The target was a DUF1643 domain-containing protein from Actinomycetota.

Target sequence: MAVNQLRLLAVLLNPPRSTSGARTLGAVQRAAAVLGFGDLTIANLFADRTMDVIELNHLDSHSPWPANQSQIATQLSLADGVLAGWGVAGASGAFRCERARRAQWLYTAAAAAGHETIWMVGGEPRHPSRWHQFVADAHGRTPGGSFEERLAHVLVAVPTPAPAAGRTPLPAAVSPRAQLGEKRPTRPVARSL

Starting minibinder sequence: SLLERIRDEFRQFRGSDDYDAYLQAYFRLNDAIGPSDELDREFYRLGAQFFPEAADYDDDDYR

The predicted pose of the binder on its target:
């Protein structure tokens, strides 16, 4: 029984199609460890196992969104923190519109579940498979350092976009890990929906 | 050549199970030679070869 384990829910784009997805999983595990979460759950805005934009633009062939919403809402109610990583670029057409629609639903659902902030790399829902590029230049704040050390400098608790008035944004991101100045924490084992 | 330098640095990871060290090699090269398309392409190409469980280009929604 994991006593005092904080749970991170990471919401990404879609499951890996042709690989294990270990790079994405490993990056999110590192983010969870840096932020001090001992449990990790992975969810996706698109539950289909395809990454082909053409296939995503044919939404009739994808898993039902309502069932996915129910599962994500349940996980939001169980999570102590939320990380957004469904990507910021490269989308066009119906896929771009649908990704934006599902992201907006996610923000609304997170706010309803009490999440006043959402973790993002560099303040945007950047996909974990590209985090290494983002932290490789001056964005990492300190030349050199491990991936975890670089990541700790750019993980931001962004105010959850929601229609609710009066939400108080959290101060600029101060990860629990960065505040402690501790050695690299143990990476949690992820659960995928 | 620059490409040969990049390849030499990454090829030492053939058979390795230490993806963290591979990432550190990427960061060291990026610090030394600056960002480049060749560095990124070779990192992904050889990374997919040496660490097939870490290959994850199915999430190609970024630029």
């Amino acid at each position: 029984m994991a006593v005092n384990q904080l749970r991170l829910l990471a919401v990404l784009l879609n499951p890996p199609r042709s690989t294990s997805g270990a790079r994405t999983l490993g990056a999110v595990q590192r983010a969870a460890a840096v932020l001090g979460f001992g449990d990790l759950t992975i969810a996706n805005l698109f539950a289909d196992r395809t990454m082909d934009v053409i296939e995503l633009n044919h939404l009739d062939s994808h898993s039902p969104w309502p069932a996915n919403q129910s599962q994500i809402a349940t996980q939001l109610s169980l999570a102590d923190g939320v990380l957004a990583g469904w990507g910021v670029a490269g989308a066009s057409g119906a896929f771009r519109c649908e990704r934006a629609r599902r992201a907006q639903w996610l923000y609304t659902a997170a706010a309803a579940a009490g999440h006043e902030t959402i973790w993002m790399v560099g303040g945007e829902p950047r996909h974990p498979s590209r985090w290494h590029q983002f932290v490789a230049d001056a964005h990492g704040r300190t030349p050199g350092g491990s991936f975890e050390e670089r990541l700790a400098h750019v993980l931001v608790a962004v105010p959850t976009p929601a229609p609710a008035a009066g939400r108080t944004p959290l101060p600029a991101a101060v990860s629990p890990r960065a505040q402690l100045g501790e050695k690299r924490p143990t990476r949690p084992v992820a659960r995928s929906l | 050549s620059l490409l040969e330098r990049i390849r030499d640095e990454f090829r030492q990871f053939r058979g390795s199970d230490d993806y963290d060290a591979y990432l550190q090699a990427y960061f060291r090269l990026n610090d030394a030679i600056g960002p480049s398309d060749e560095l990124d392409r070779e990192f992904y190409r050889l990374g997919a070869q040496f660490f097939p469980e870490a290959a994850d280009y199915d999430d190609d929604d970024y630029r």

All structures and effects described here were computed from predicted models of the binding interface, and none was measured.

The first variant combined p.Gln24Arg and p.Phe27Asn in the binder's second helix. Gln24 had hydrogen-bonded to the backbone of target Gly145, while Phe27 had rested against target His132, Val135, Ala136, Phe147 and Arg150. The pair was predicted to impair binding, and the starting design remained the template. The variant could not be placed reliably on the target. Exchanging a well-surrounded aromatic ring for a small amide may have been costly, but the arginine could also have been responsible.

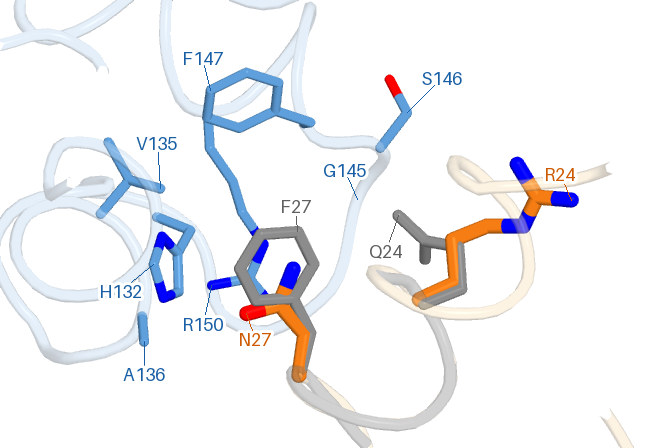
Binder replacements p.Gln24Arg and p.Phe27Asn overlaid on the template's pose near target His132, Gly145, Phe147 and Arg150, with old side chains gray, new ones orange and target residues blue. These views use one predicted model apiece and draw its polar contacts as dashes; the description keeps to bonds found in a majority of the models.

Next, p.Leu23Lys changed a leucine on the same helix that lay against target His132 and Phe147. The calculation disfavored it, and no dependable binding mode emerged. A charged amine was probably a poor substitute for a hydrocarbon side chain beside those rings.

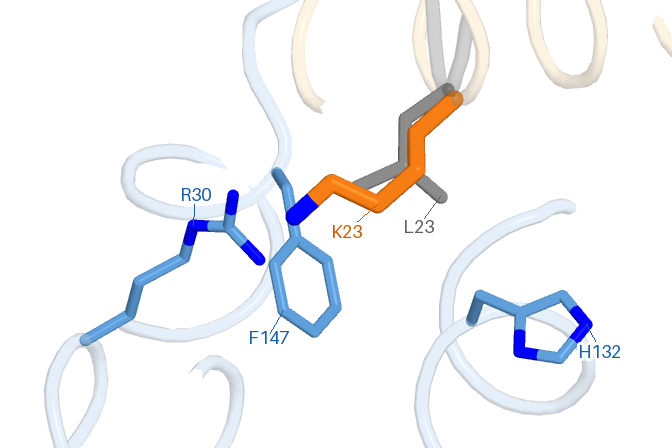
Binder p.Leu23Lys overlaid on the template's pose, with target Arg30, His132 and Phe147.

Another variant paired p.Phe27His with p.Asp60Glu, altering both the ring that met target His132, Phe147 and their neighbors and a tail aspartate that formed a salt bridge with target Arg130. Predicted binding was essentially unchanged, so the template stayed. The binder adopted a different pose, however, with His27 against target Arg23 and Glu60 only grazing Arg130. The tie therefore said little about whether either residue suited the original arrangement.

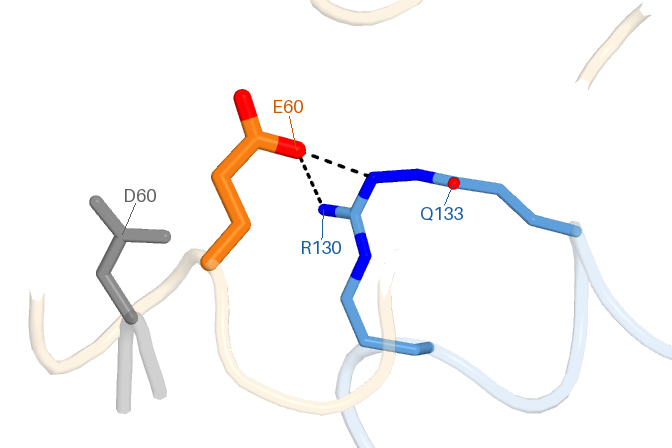
Binder p.Asp60Glu, with target Arg130 and Gln133.

The replacement p.Asp20Leu was made in the second helix, where the aspartate formed salt bridges with target Arg30 and Arg187 but also lay near the like charge of target Glu148. It was predicted to destabilize the complex, and the binder's placement became uncertain. Pairing with the arginines apparently mattered more than any repulsion from the glutamate.

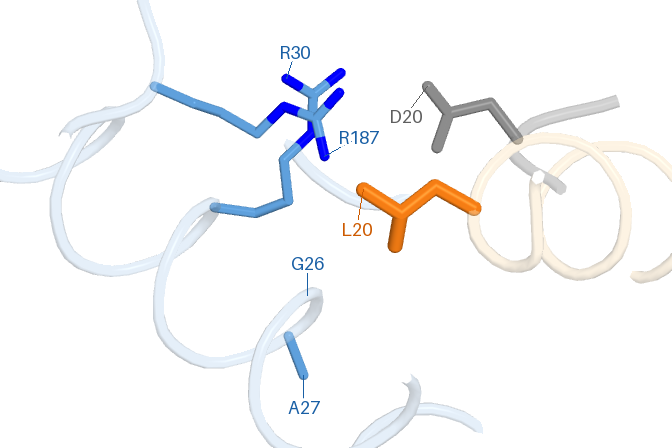
Binder p.Asp20Leu, with target Gly26, Ala27, Arg30 and Arg187.

In the loop after the binder's third helix, p.Glu53Phe replaced a residue that only brushed target Ser20, Ala22 and Arg23. The calculation was indifferent to this change, and it was not kept. Phe53 leaned on Ala22 and made a backbone hydrogen bond to Ser20, while binder Tyr62 gained contact with target Gly90. Why these additions brought no net benefit was unclear.

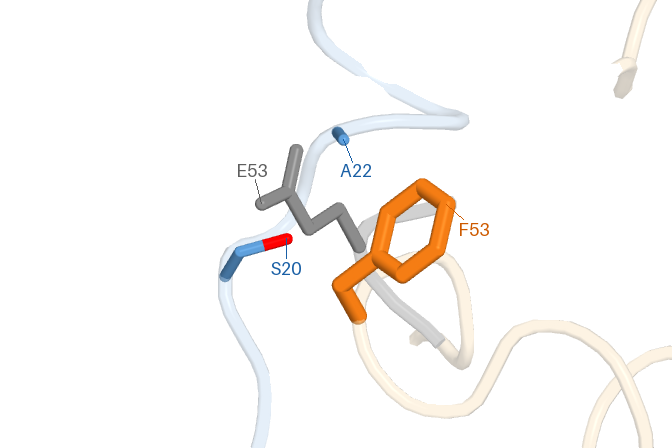
Binder p.Glu53Phe, with target Ser20 and Ala22.

One position along, p.Ala54Tyr changed an alanine that had scarcely reached target Ala22 and Arg23. This variant was predicted to improve binding and became the template. Tyr54 settled against both residues, and binder Asp56 gained a salt bridge with Arg23. A broad ring can lie along an arginine side chain, and here it probably covered surface that a methyl group had left open.

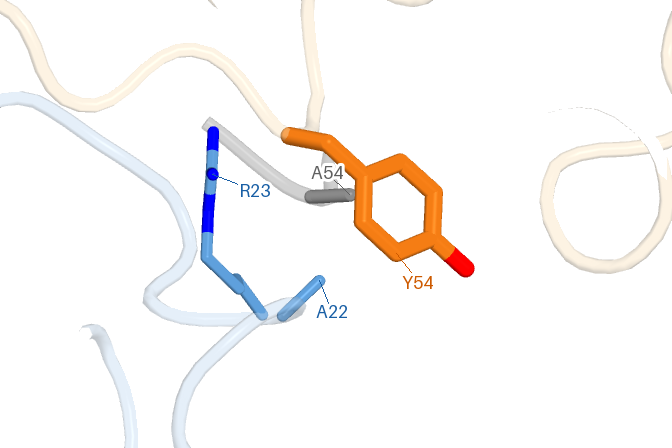
Binder p.Ala54Tyr, with target Ala22 and Arg23.

Back on the second helix, p.Asn30Ser shortened a side chain that sat against target Ala136. The calculation favored the serine, which was carried forward alongside Tyr54. Ser30 hardly touched Ala136. Elsewhere, binder Tyr44 gained contact with target Gln133 and binder Asp56 with target Gly21, while binder Pro35 left target Asp137 and the new Asp56 salt bridge disappeared. These exchanges did not clearly explain the gain, although a smaller residue may have let the helix seat more comfortably.

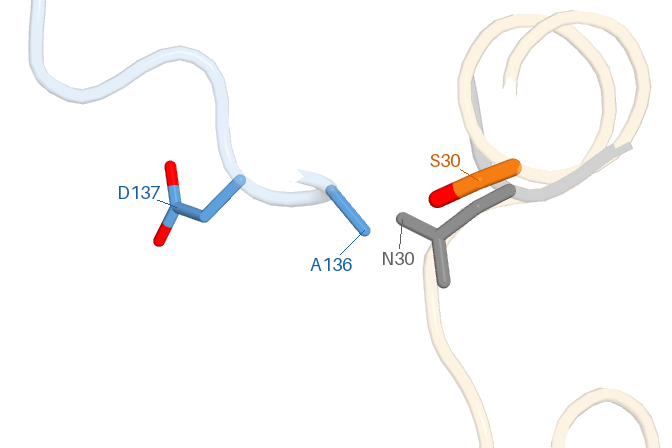
Binder p.Asn30Ser, with target Ala136 and Asp137.

The replacement p.Gln24Glu turned an amide into an acid at a position that, in this template, skimmed target Gly145, Ser146 and Phe147. It was predicted to impair binding severely. Yet Glu24 rested on Ser146 and hydrogen-bonded to the backbone of Phe147, and the only loss noted was the contact of binder Asp56 with target Gly21. The contacts did not account for so large an effect; the cost of removing water from a carboxylate was one possibility.

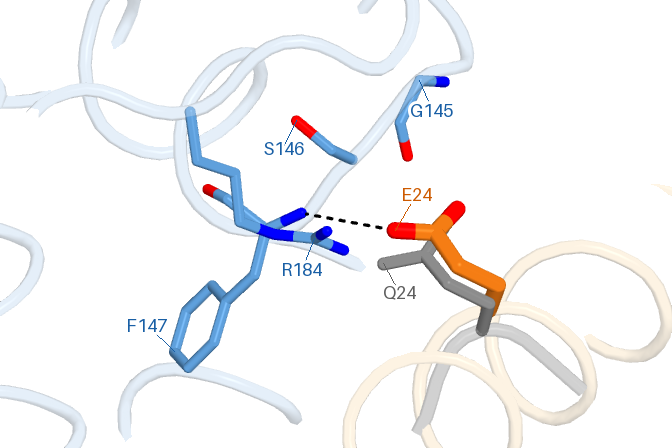
Binder p.Gln24Glu, with target Gly145, Ser146, Phe147 and Arg184.

With p.Ser30Arg, a long cationic side chain took the place of the serine that just reached target Ala136. The calculation strongly disfavored this variant, and it yielded no trustworthy pose. Together with the preference for serine over asparagine, this suggested limited room at the position, though added positive charge near an arginine-rich surface may also have hurt.

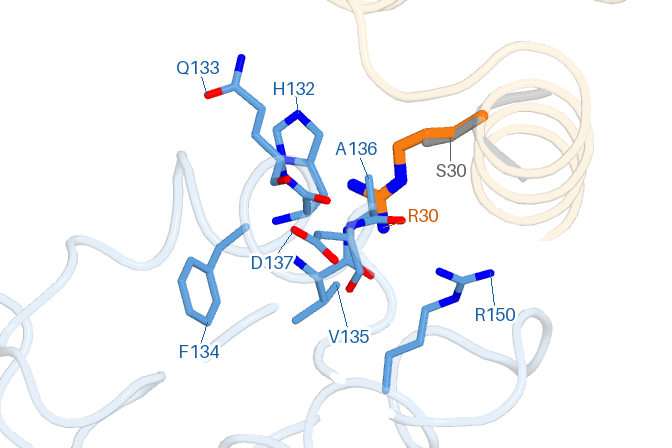
Binder p.Ser30Arg overlaid on the template's pose, with target residues His132 through Asp137 and Arg150.

The replacement p.Tyr26Phe removed only the hydroxyl from a second-helix ring lying against target His132 and Ala136. A large destabilization of the complex was predicted, and the binder no longer had a well-defined position. Tyr26 had shown no hydrogen bond to the target, so its contacts left the result unexplained. The hydroxyl may have helped orient the ring or support the binder's own structure.

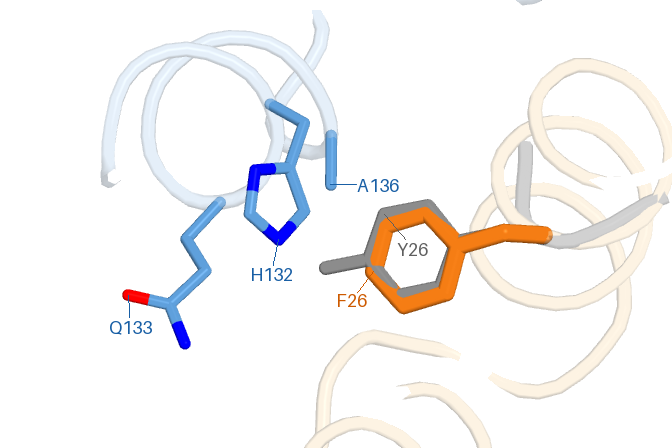
Binder p.Tyr26Phe overlaid on the template's pose, with target His132, Gln133 and Ala136.

Position 20 was changed again with p.Asp20His, in a template where the aspartate still bridged target Arg30 and Arg187. Binding was predicted to be greatly impaired, and the model could not settle on a convincing arrangement. Histidine is polar but, like leucine, offers no negative charge. The two results together pointed to a need for an acid facing these arginines.

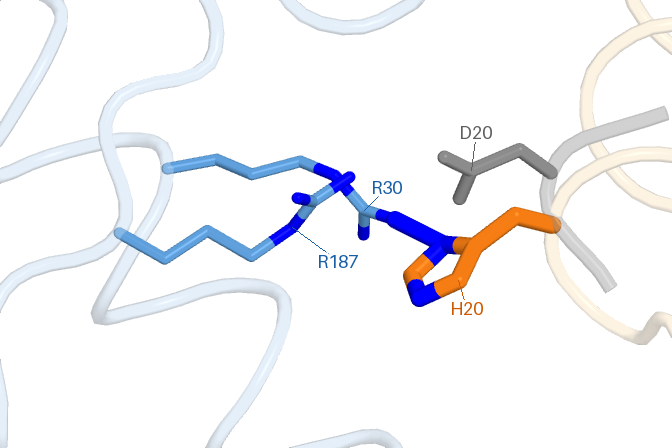
Binder p.Asp20His, with target Arg30 and Arg187.

On the third helix, p.Asp40Thr replaced an aspartate resting against target Gln133. It made no appreciable difference to predicted binding and was not adopted. Thr40 kept that contact, suggesting that charge was unimportant here. Binder Ser30 gained a hydrogen bond to the backbone of target Ala136 and binder Pro35 returned to target Asp137, while binder Tyr44 lost contact with Gln133 and binder Asp56 lost a hydrogen bond to target Thr19.

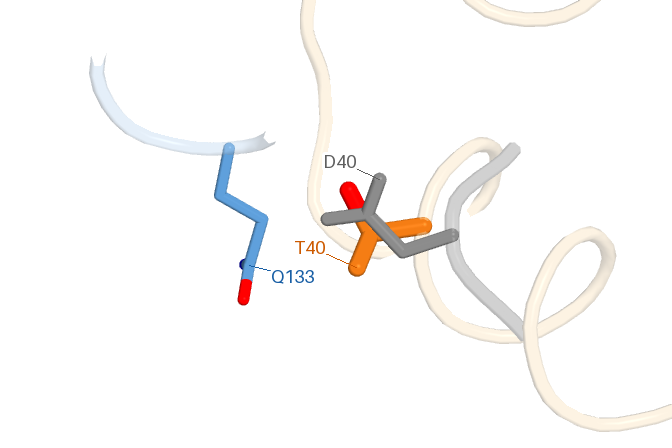
Binder p.Asp40Thr, with target Gln133.

Two aromatic residues were then exchanged together, through p.Phe27Leu and p.Tyr44Asp. Phe27 had touched target His132, Val135, Ala136, Phe147 and Arg150. Tyr44, on the third helix, had lain against target Arg23, His132 and Gln133, hydrogen-bonding to the latter two. The combination was predicted to stabilize the complex, and both replacements joined the template. Leu27 retained contact with Ala136, Phe147 and Arg150, while Asp44 formed salt bridges with target Arg23 and Arg130. Binder Glu53 also gained a backbone-to-backbone hydrogen bond with target Ala22. Plausibly, leucine preserved enough nonpolar contact while aspartate complemented the arginines, but neither could be credited alone.

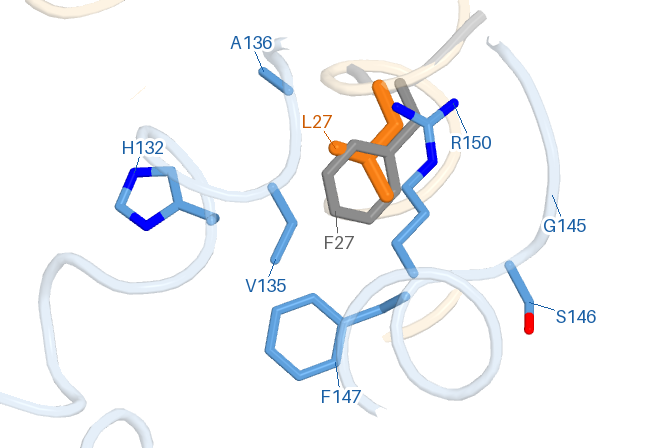
Binder p.Phe27Leu, with target His132, Val135, Ala136, Phe147, Arg150 and nearby residues.

The following variant combined p.Tyr19Glu and p.Glu53Arg. Tyr19, on the second helix, had made only glancing contact with target Arg23, and Glu53 had held the backbone hydrogen bond to target Ala22. This pair was heavily disfavored by the calculation. The pose shifted, leaving Glu19 still at the fringe of Arg23 and Arg53 without a consistent partner. Binder Leu23 lost target His132, and binder Tyr54 lost its backbone hydrogen bond to Arg23. Since phenylalanine had been tolerated at position 53, repulsion between the new arginine and target Arg23 seemed more likely than a need for glutamate, though the loss of Tyr19 could equally have mattered.

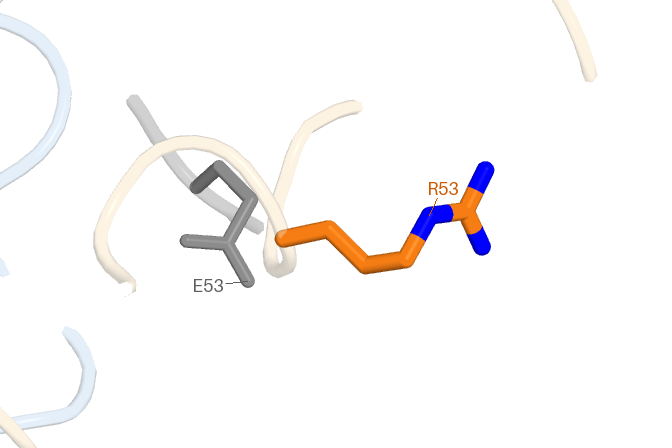
Binder p.Glu53Arg, with the template overlaid on the variant's pose and no target residue near enough to be drawn.

The replacement p.Asp44Leu put a nonpolar side chain where the aspartate had paired with target Arg23 and Arg130. It was predicted to impair binding, and the template was retained. In a shifted pose, Leu44 made only marginal contact with those arginines and target His132. Binder Asp40 took up a salt bridge with Arg130 and a hydrogen bond to His132, and binder Tyr19 moved against Arg23. However, binder Leu23 left His132, and the backbone hydrogen bonds of binder Glu53 and Tyr54 were lost. The carboxylate at position 44 thus appeared to hold the binder in register in a way that leucine could not.

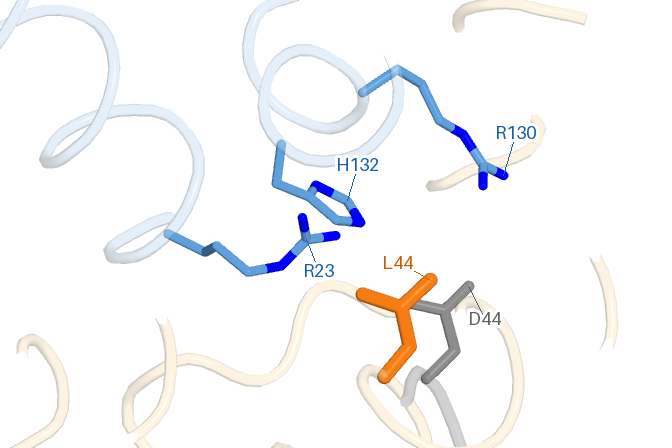
Binder p.Asp44Leu, with target Arg23, Arg130 and His132.

The best design overall carried p.Phe27Leu, p.Asn30Ser, p.Tyr44Asp and p.Ala54Tyr. It was predicted to bind far better than the starting design, with a confidently modelled interface.

Final sequence: SLLERIRDEFRQFRGSDDYDAYLQAYLRLSDAIGPSDELDREFDRLGAQFFPEYADYDDDDYR

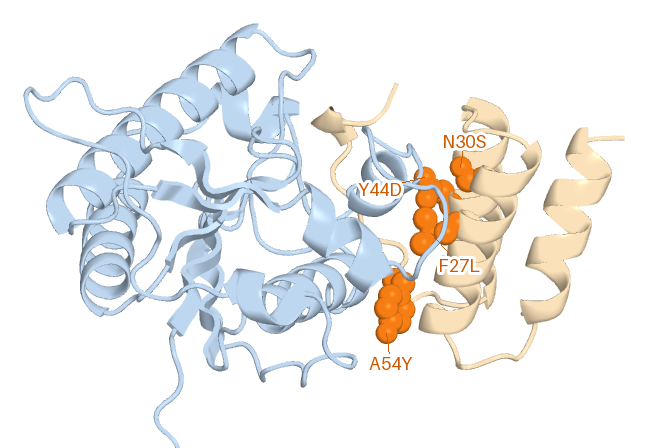
The whole final complex, with the target pale blue, the binder pale orange and side chains that differ from the start shown as orange spheres.

The predictions favored a binder that laid nonpolar and aromatic side chains across target His132, Ala136 and Phe147 and met the surrounding arginines with acids. Binder Leu23, Tyr26, Leu27 and Phe43 formed that center, with tyrosine strongly preferred to phenylalanine at position 26. Around it, binder Asp20 paired with target Arg30 and Arg187, Asp44 with target Arg23 and Arg130, and Asp31 with target Arg150, although Asp31 and Phe43 were never varied. The calculation also favored a small residue at binder position 30 and a tyrosine at 54 against target Ala22 and Arg23, whereas position 40 accepted either aspartate or threonine. It disfavored lysine at 23, glutamate at 24, arginine at 30, and loss of the acid at 20 or, once introduced, at 44. Every variant that added a lysine or arginine was disfavored, though some also carried a second replacement, so extra positive charge looked best avoided against this surface.